# Antibody Fv variants against ribosomal protein mL67

The target was large ribosomal subunit protein mL67 (mhr1) from Schizosaccharomyces pombe.

Target sequence: MLEKNKYLYIFRHIQTNQVLLSQGNVLKKTALFQLPYPLQKPVAPNGMRPAKLRKDHWVPLLKVEFPNESMFQSVFMQLLNYRKYRSVQPLTSDLLKLPIPVRRRKIMRQEVPNTIADLADILNKEKFPENSVRLQLSDKSDSEYADWPPSVQIDSEEIKLSRGFREKTTVDEAR

Starting Fv, numbered sequentially along each chain: VH: QVQLVQSGSELKKPGASVKVSCKASGYTFRSYGMNWVRQAPGQGLEWMGWINTYSGDPTYAQGFTGRFVFSLDTSVSTAYLQISSLKAEDTAVYYCARGPFLMYFDYWGQGTLVTVSS VL: DIQLTQSPSFLSASVGDRVTITCRASQDISSYLAWYQQKPGKAPKLLIYDASRLESGVPSRFSGSGSGTEFTLTISSLQPEDFATYYCQQDYEWPTFGGGTKVEIK

Co-folded model of the target and the binder:
């Protein structure tokens, strides 16, 4: 039987381009707490926080296979910390000049490139064996947001959006 | 070889405080979340919340946002649960439990019985 | 908050019996369900995760199945050491536990 999970799944929102990190190929409701206003006070502008997970609004961005579960957990926890760090940083003067709705959209549009850059930064600092980390993207041009270490093998085949992260049958997995 | 060792039983009076420790070994401490689970005498299991061992950020379940504090000392791979203003209803066994971020709990401490009585 | 309802709350069975415990979720939780065994005075022990995956070191007589809202834990041939209380736990949202099923040996 297979070992514990060693796959990172990253989803993108079809409209806002916000990003969710997942330990499974099906999103959990707890993933929504990664959004910039999880569990906030009722009076905050969290009226934009989804009350319900709309699984049809989240599509694959990328999938990463790590050598083992422990390495996956380390990277996953670090990515969560990068996202929190970004969320509490002071806004730049350029962002502060924008109306709040415009500012939010601009910040959300950066989530895809920022998350990809953060993932690559973590992987560049780790000392994984060459080609031991497999990266698959829905849009291969997104790999250009970062410089990847020799440990990363970028899969030539893109993730098919119509299938989500679901794998083919177990026969195909045995390969 | 993963092991979670908790501090020993506590007998306390109402109004006192207690700090339960949970020392982890056999794995990379900052790679797995640490959860706290309460079990009152004769009762089921109740998730109290968790602490992100990488960032140190705690999350408390509903009902545990006041008198309960999670903390870490990553230099010794130890998580702490502090309960202030103890009440009789705080009498329970408190478990620490490791798991992937907000998932199942694959390793548990032995539990710490906290008894609160006059 | 996702409520898990276990049934039965209590059962009595003989060594060698096939035992089935059910856990029903108040909403669809996909396959995000785990099963634990707890013996008196001991910490819970993970048996099954992701509904059907057997934890390392757990005897093969234990199996889990289900998805969505209905899940089962099966012990194919009850052994004397299986006298315990069993809990389901979901991790689709903030973790919650079922009320437990106490298994006693006749």
């Amino acid at each position: 039987m297979l070992e514990k999970n060693k796959y990172l799944y990253i989803f993108r929102h079809i409209q806002t381009n916000q990003v969710l990190l997942s330990q499974g190929n099906v999103l959990k409701k707890t993933a929504l707490f990664q959004l910039p206003y999880p569990l906030q006070k009722p009076v905050a502008p969290n009226g934009m926080r989804p009350a319900k997970l709309r699984k049809d609004h989240w599509v694959p961005l990328l999938k990463v296979e790590f050598p083992n579960e422990s390495m996956f957990q380390s990277v996953f926890m670090q990515l969560l910390n990068y996202r929190k760090y970004r969320s509490v940083q002071p806004l730049t003067s350029d962002l502060l000049k924008l109306p709040i709705p415009v500012r939010r959209r601009k910040i959300m549009r950066q989530e895809v490139p920022n998350t990809i850059a953060d993932l690559a930064d973590i992987l560049n600092k780790e000392k994984f064996p060459e080609n031991s980390v497999r990266l698959q993207l829905s849009d291969k041009s997104d790999s250009e947001y970062a410089d990847w270490p020799p440990s990363v093998q970028i899969d030539s085949e893109e993730i098919k959006l119509s299938r989500g992260f679901r794998e083919k049958t177990t026969v195909d997995e045995a390969r | 070889q993963v092991q979670l060792v908790q501090s020993g039983s506590e007998l306390k009076k109402p109004g006192a405080s207690v700090k339960v420790s949970c020392k982890a070994s056999g794995y990379t401490f900052r790679s797995y979340g640490m959860n706290w689970v309460r079990q009152a005498p004769g009762q089921g299991l109740e998730w109290m919340g968790w602490i992100n061992t990488y960032s140190g950020d705690p999350t408390y379940a509903q009902g545990f946002t006041g008198r309960f504090v999670f903390s870490l000392d990553t230099s010794v791979s130890t998580a702490y649960l502090q309960i202030s203003s103890l009440k009789a209803e705080d009498t329970a066994v408190y478990y620490c439990a490791r798991g992937p971020f907000l998932m199942y709990f694959d390793y548990w401490g032995q539990g710490t019985l906290v008894t609160v009585s006059s | 908050d996702i409520q898990l309802t276990q049934s039965p709350s209590f059962l009595s069975a003989s060594v060698g019996d096939r035992v089935t415990i059910t856990c029903r979720a108040s909403q669809d939780i996909s396959s995000y369900l785990a099963w634990y065994q707890q013996k008196p005075g001991k910490a819970p022990k993970l048996l099954i995760y992701d509904a059907s995956r057997l934890e390392s070191g757990v005897p093969s007589r234990f199996s889990g199945s289900g998805s969505g809202t209905e899940f089962t834990l099966t012990i194919s041939s009850l052994q004397p050491e299986d006298f315990a209380t069993y809990y389901c736990q979901q991790d689709y949202e903030w973790p919650t536990f079922g009320g437990g099923t106490k298994v006693e040996i006749k």

All structures and binding outcomes described here were predicted by a model, not measured.

## The heavy-chain loops

Trial 1 introduced H:L102Y into CDR-H3 (H: and L: mark the binder's heavy and light chains, and target residues have no prefix). It ranked far worse than the start, which remained the current lead. The leucine had rested against T30 while its backbone hydrogen-bonded to K28. With tyrosine the model could not place the binder reliably, perhaps because the ring was too bulky for that space.

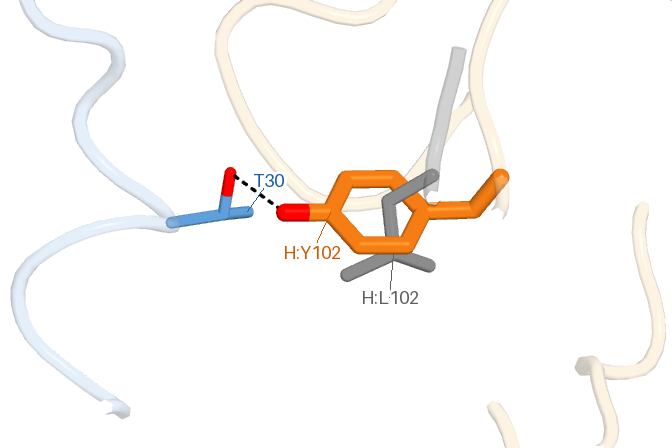
H:L102Y beside T30, with the old side chain in gray, the new one in orange and the target in blue. Each close-up shows one of several predicted models, with close polar atoms joined by dashes; a bond that most other predictions lack is treated as absent in the text.

In trial 2, the neighboring mutation H:F101G came out behind in the prediction. Phenylalanine had lain against Q23, F76 and L80, with a backbone hydrogen bond to Q23, whereas glycine only grazed Q23 and Q73. The H:P100 backbone picked up a bond to Q23, but other contacts were lost, including that of H:L102 with T30. Uncovering the hydrophobic F76 and L80 was probably the main cost.

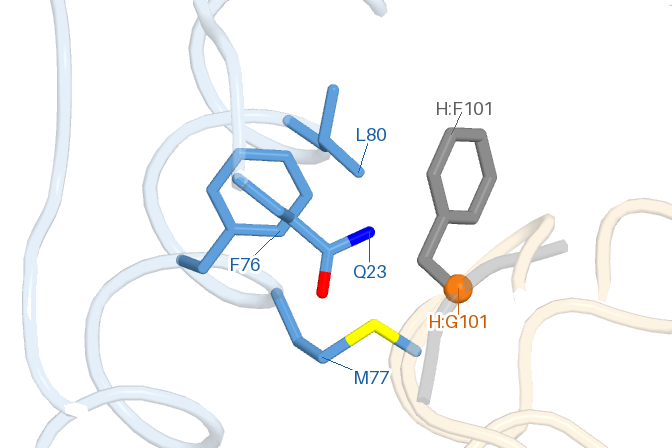
H:F101G with target residues Q23, F76, M77 and L80.

Trial 3, H:N52I in CDR-H2, ranked slightly worse. Isoleucine, though more hydrophobic, brushed M77 as lightly as asparagine had. H:T59 and H:Y60 reached N46, while L:Y49 left K4 and L:W94 left T30. These scattered shifts gave no clear reason for the small decline.

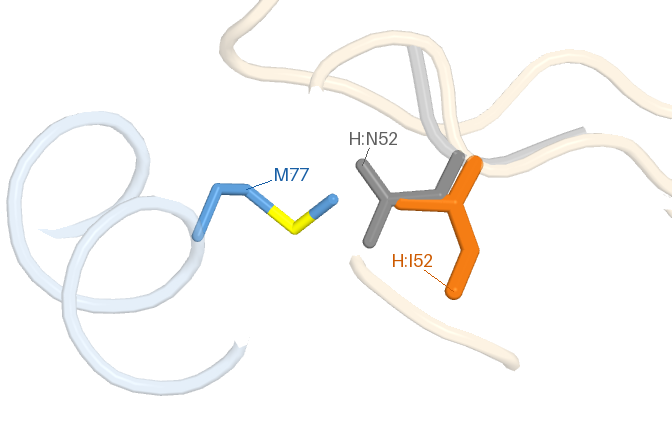
H:N52I next to target residue M77.

Trial 4 tested H:F101Y, which was more likely to bind, by the model, and became the current lead. Tyrosine kept the backbone hydrogen bond to Q23 and the same packing against Q23, F76 and L80, so the contacts did not explain the gain. Together with the glycine result, it suggested that this patch suits an aromatic ring and has room for a hydroxyl.

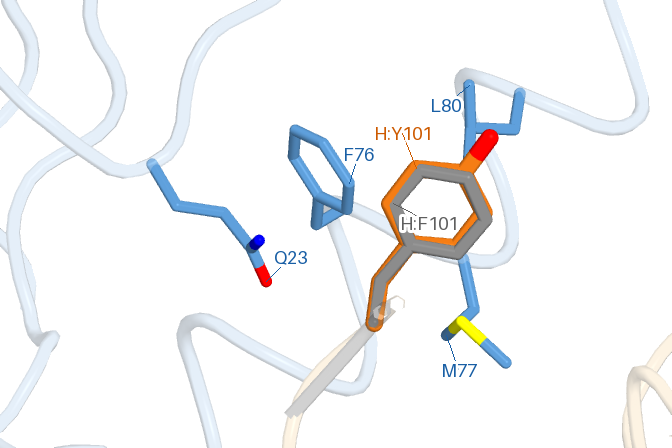
H:F101Y among target residues Q23, F76, M77 and L80.

H:M103T, in trial 5, left the ranking about unchanged and was not kept. Methionine had leaned on Q23, while the shorter threonine only skimmed Q23 and K28. Elsewhere H:Y60 and H:T65 met P45, and L:E93 lost its packing against K29. The methionine contact appeared dispensable.

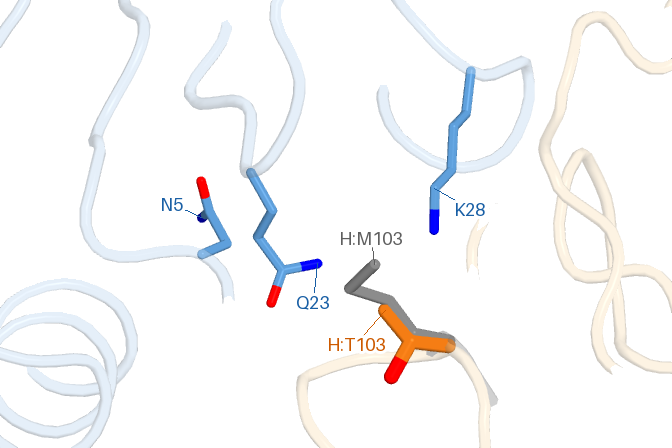
H:M103T with target residues N5, Q23 and K28.

Trial 6 reversed a CDR-H2 charge with H:D57K, and the predicted effect was strongly negative. Aspartate had formed a salt bridge with K84, and the lysine variant had no dependable docking position. The likely cause was that attraction to K84 had turned into repulsion.

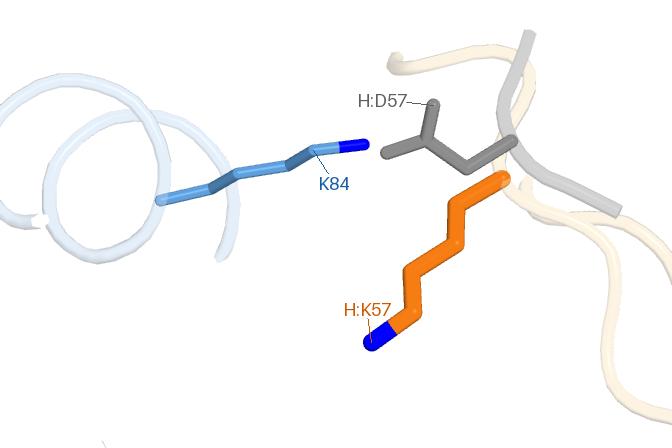
H:D57K and target residue K84.

In trial 7, H:M103Y came out roughly level with the current lead and was set aside. The ring kept the contact with Q23 and added K28, and H:Q62 and H:T65 reached P45. Against that, L:D91 lost its backbone hydrogen bond to K28, H:S31 left S74 and L:Y49 left K4. Gains and losses may have cancelled.

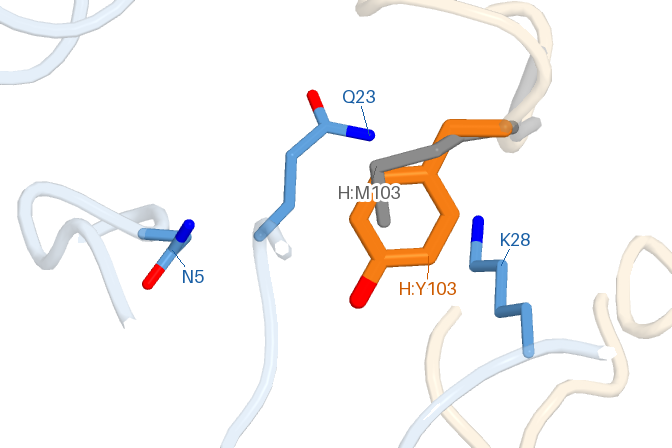
H:M103Y near target residues N5, Q23 and K28.

Trial 8 placed H:M103S at the same site. It ranked better and joined H:F101Y in the current lead. Serine replaced methionine's packing with hydrogen bonds to Q23 and K28, although the H:S31 contact with S74 and the L:D91 backbone bond to K28 dropped out. A small hydroxyl side chain seemed to suit these polar neighbors. Threonine had not made the same bonds, possibly because its extra methyl group restricted its orientation.

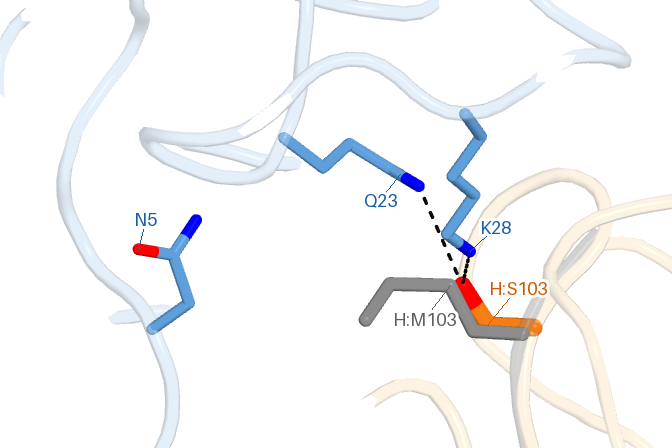
H:M103S alongside target residues N5, Q23 and K28.

## The light-chain loops around K28 and K29

Trial 9, L:Y32Q in CDR-L1, had an essentially neutral predicted effect and was not carried forward. Tyrosine had hydrogen-bonded to the V26 backbone and lain against V26 and K28, and glutamine retained only the K28 contact. H:S103 lost its hydrogen bonds, and H:Y101 lost a contact it had by then formed with M77. New packing of H:W50 and H:N52 against M77, and of H:S31 against S74, may have compensated.

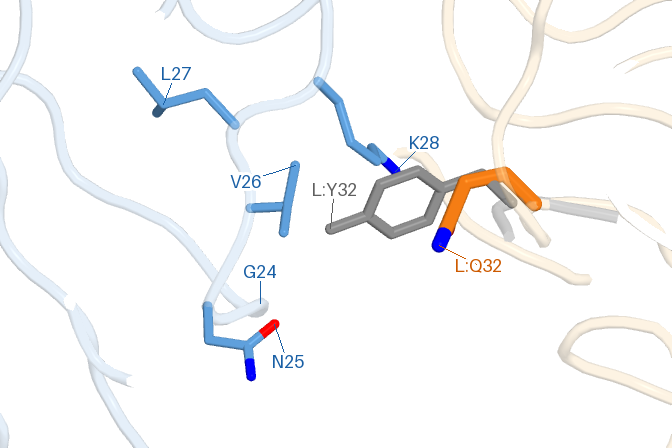
L:Y32Q beside the target stretch from G24 to K28.

Trial 10 combined L:E93D/L:W94F in CDR-L3. The pair came out ahead in the prediction and entered the current lead. Aspartate preserved glutamate's packing and salt bridge with K29 and added a salt bridge to R49. Phenylalanine touched both T30 and F33, where tryptophan in the preceding lead had touched only F33. Better charge pairing and a better-fitting ring were both plausible, but neither mutation was tested alone.

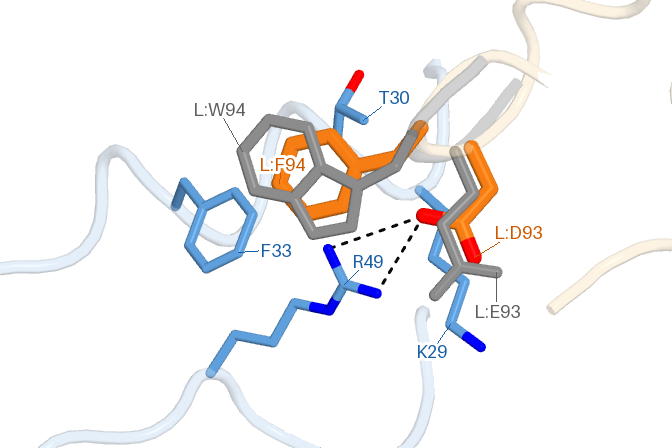
L:E93D/L:W94F with target residues K29, T30, F33 and R49.

With L:Y32T in trial 11, the design was less likely to bind, by the model. Like glutamine, threonine kept K28 and gave up V26, so losing V26 could hardly be the whole explanation. This time the L:D93 salt bridge to K29 also disappeared, as did the contacts of L:Y92 with K55 and H:Y101 with M77. A short, branched residue may have supported the adjacent CDR-L3 less well, though the two substitutions were made in different leads.

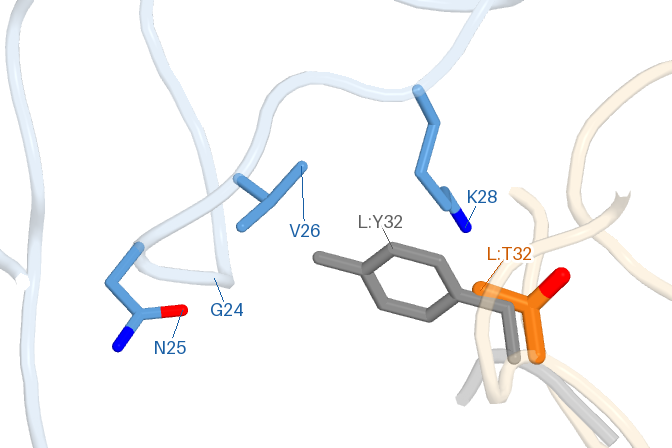
L:Y32T near target residues G24, N25, V26 and K28.

## CDR-H3 and CDR-L3 together

Trial 12, H:P100T/L:F94W, ranked far worse. Proline had made only glancing contact with Q23, E69 and Q73, and phenylalanine had sat against T30 and F33. The variant gave no trustworthy complex to compare. Since earlier leads had tolerated L:W94, suspicion fell on the loss of proline, whose rigid ring may have shaped CDR-H3, but no variant isolated that mutation.

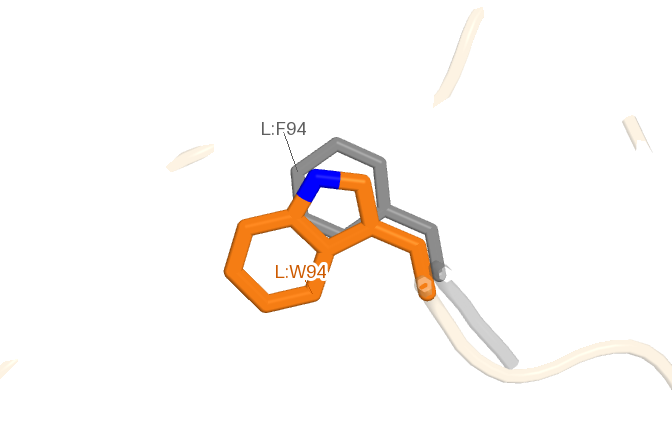
L:F94W with the old binder laid onto the new pose, where no target residue is near enough to draw.

## CDR-H2 and CDR-H1 along the target helix

In trial 13, H:S55W came out slightly behind in the prediction. Serine had scarcely reached N81 and K84, whereas tryptophan spread across N81, K84, Y85 and V88. H:Q62 and H:T65 also gained contacts with P45 and N46, respectively. However, H:Y101 parted from M77 and L:Y49 from K4, so the large ring may have gained its surface by nudging the rest of the interface.

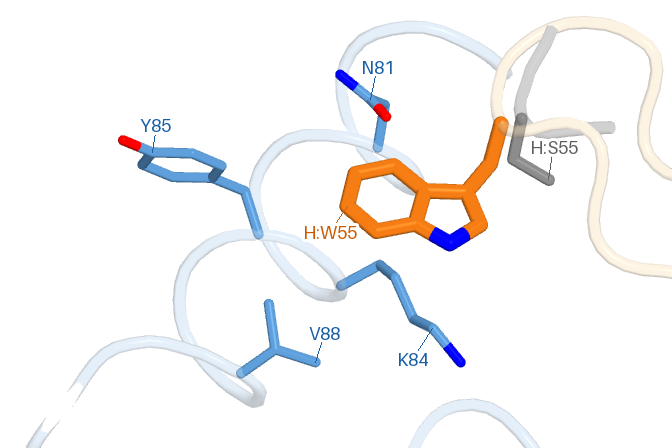
H:S55W with target residues N81, K84, Y85 and V88.

Trial 14 made H:Y32T in CDR-H1, with a large negative predicted effect. Tyrosine had hydrogen-bonded to E69 and nestled against E69 and Q73. With threonine, the binder's placement became uncertain. The shorter side chain presumably could neither carry its hydroxyl as far as E69 nor replace the ring's surface.

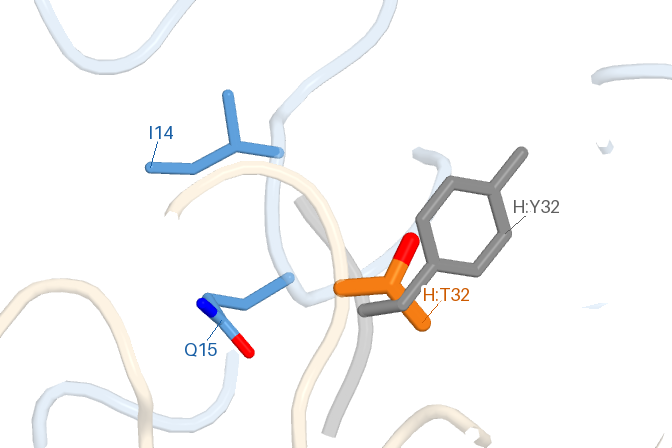
H:Y32T with the old binder laid onto the new pose, showing target residues I14 and Q15.

## The whole interface

The best design overall was the lead from trial 10, carrying H:F101Y/H:M103S/L:E93D/L:W94F. It ranked far better than the start, and its interface was predicted with confidence.

Final sequence: VH: QVQLVQSGSELKKPGASVKVSCKASGYTFRSYGMNWVRQAPGQGLEWMGWINTYSGDPTYAQGFTGRFVFSLDTSVSTAYLQISSLKAEDTAVYYCARGPYLSYFDYWGQGTLVTVSS VL: DIQLTQSPSFLSASVGDRVTITCRASQDISSYLAWYQQKPGKAPKLLIYDASRLESGVPSRFSGSGSGTEFTLTISSLQPEDFATYYCQQDYDFPTFGGGTKVEIK

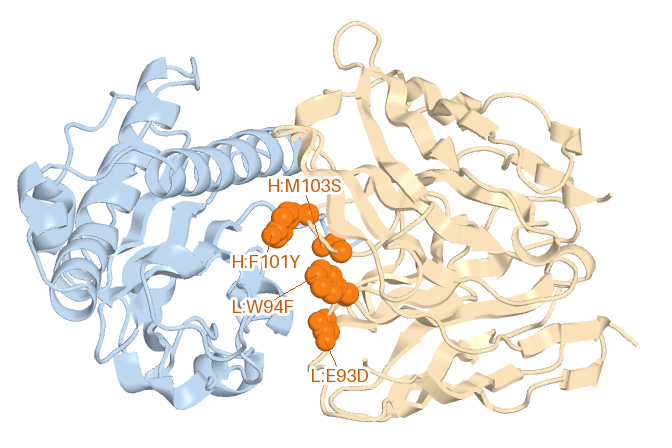
The final complex, with the target in pale blue, the binder in pale orange and side chains that differ from the start as orange spheres.

Along the target helix, the predictions favored the ring and hydroxyl of H:Y32 at E69, the acidic H:D57 opposite K84, and the aromatic H:Y101 over F76, M77 and L80. Around Q23, K28 and T30, they favored the aliphatic H:L102 and the small, polar H:S103, probably supported by H:P100.

On the light chain, they favored L:D93 and L:F94 as a pair, setting an acid by K29 and R49 and a compact ring by T30 and F33. L:Y32 tolerated glutamine but fared worse as threonine. The acids L:D91, facing K28, and L:E55 and H:D106, facing K4, also matched the target's positive charges, though none was varied.

The predictions went against a positive charge facing K84, a bulky ring in place of H:L102, and stripping the ring from H:Y32 or H:Y101. More mildly, they disfavored added hydrophobic bulk at H:N52 or H:S55, even where it touched more of the target.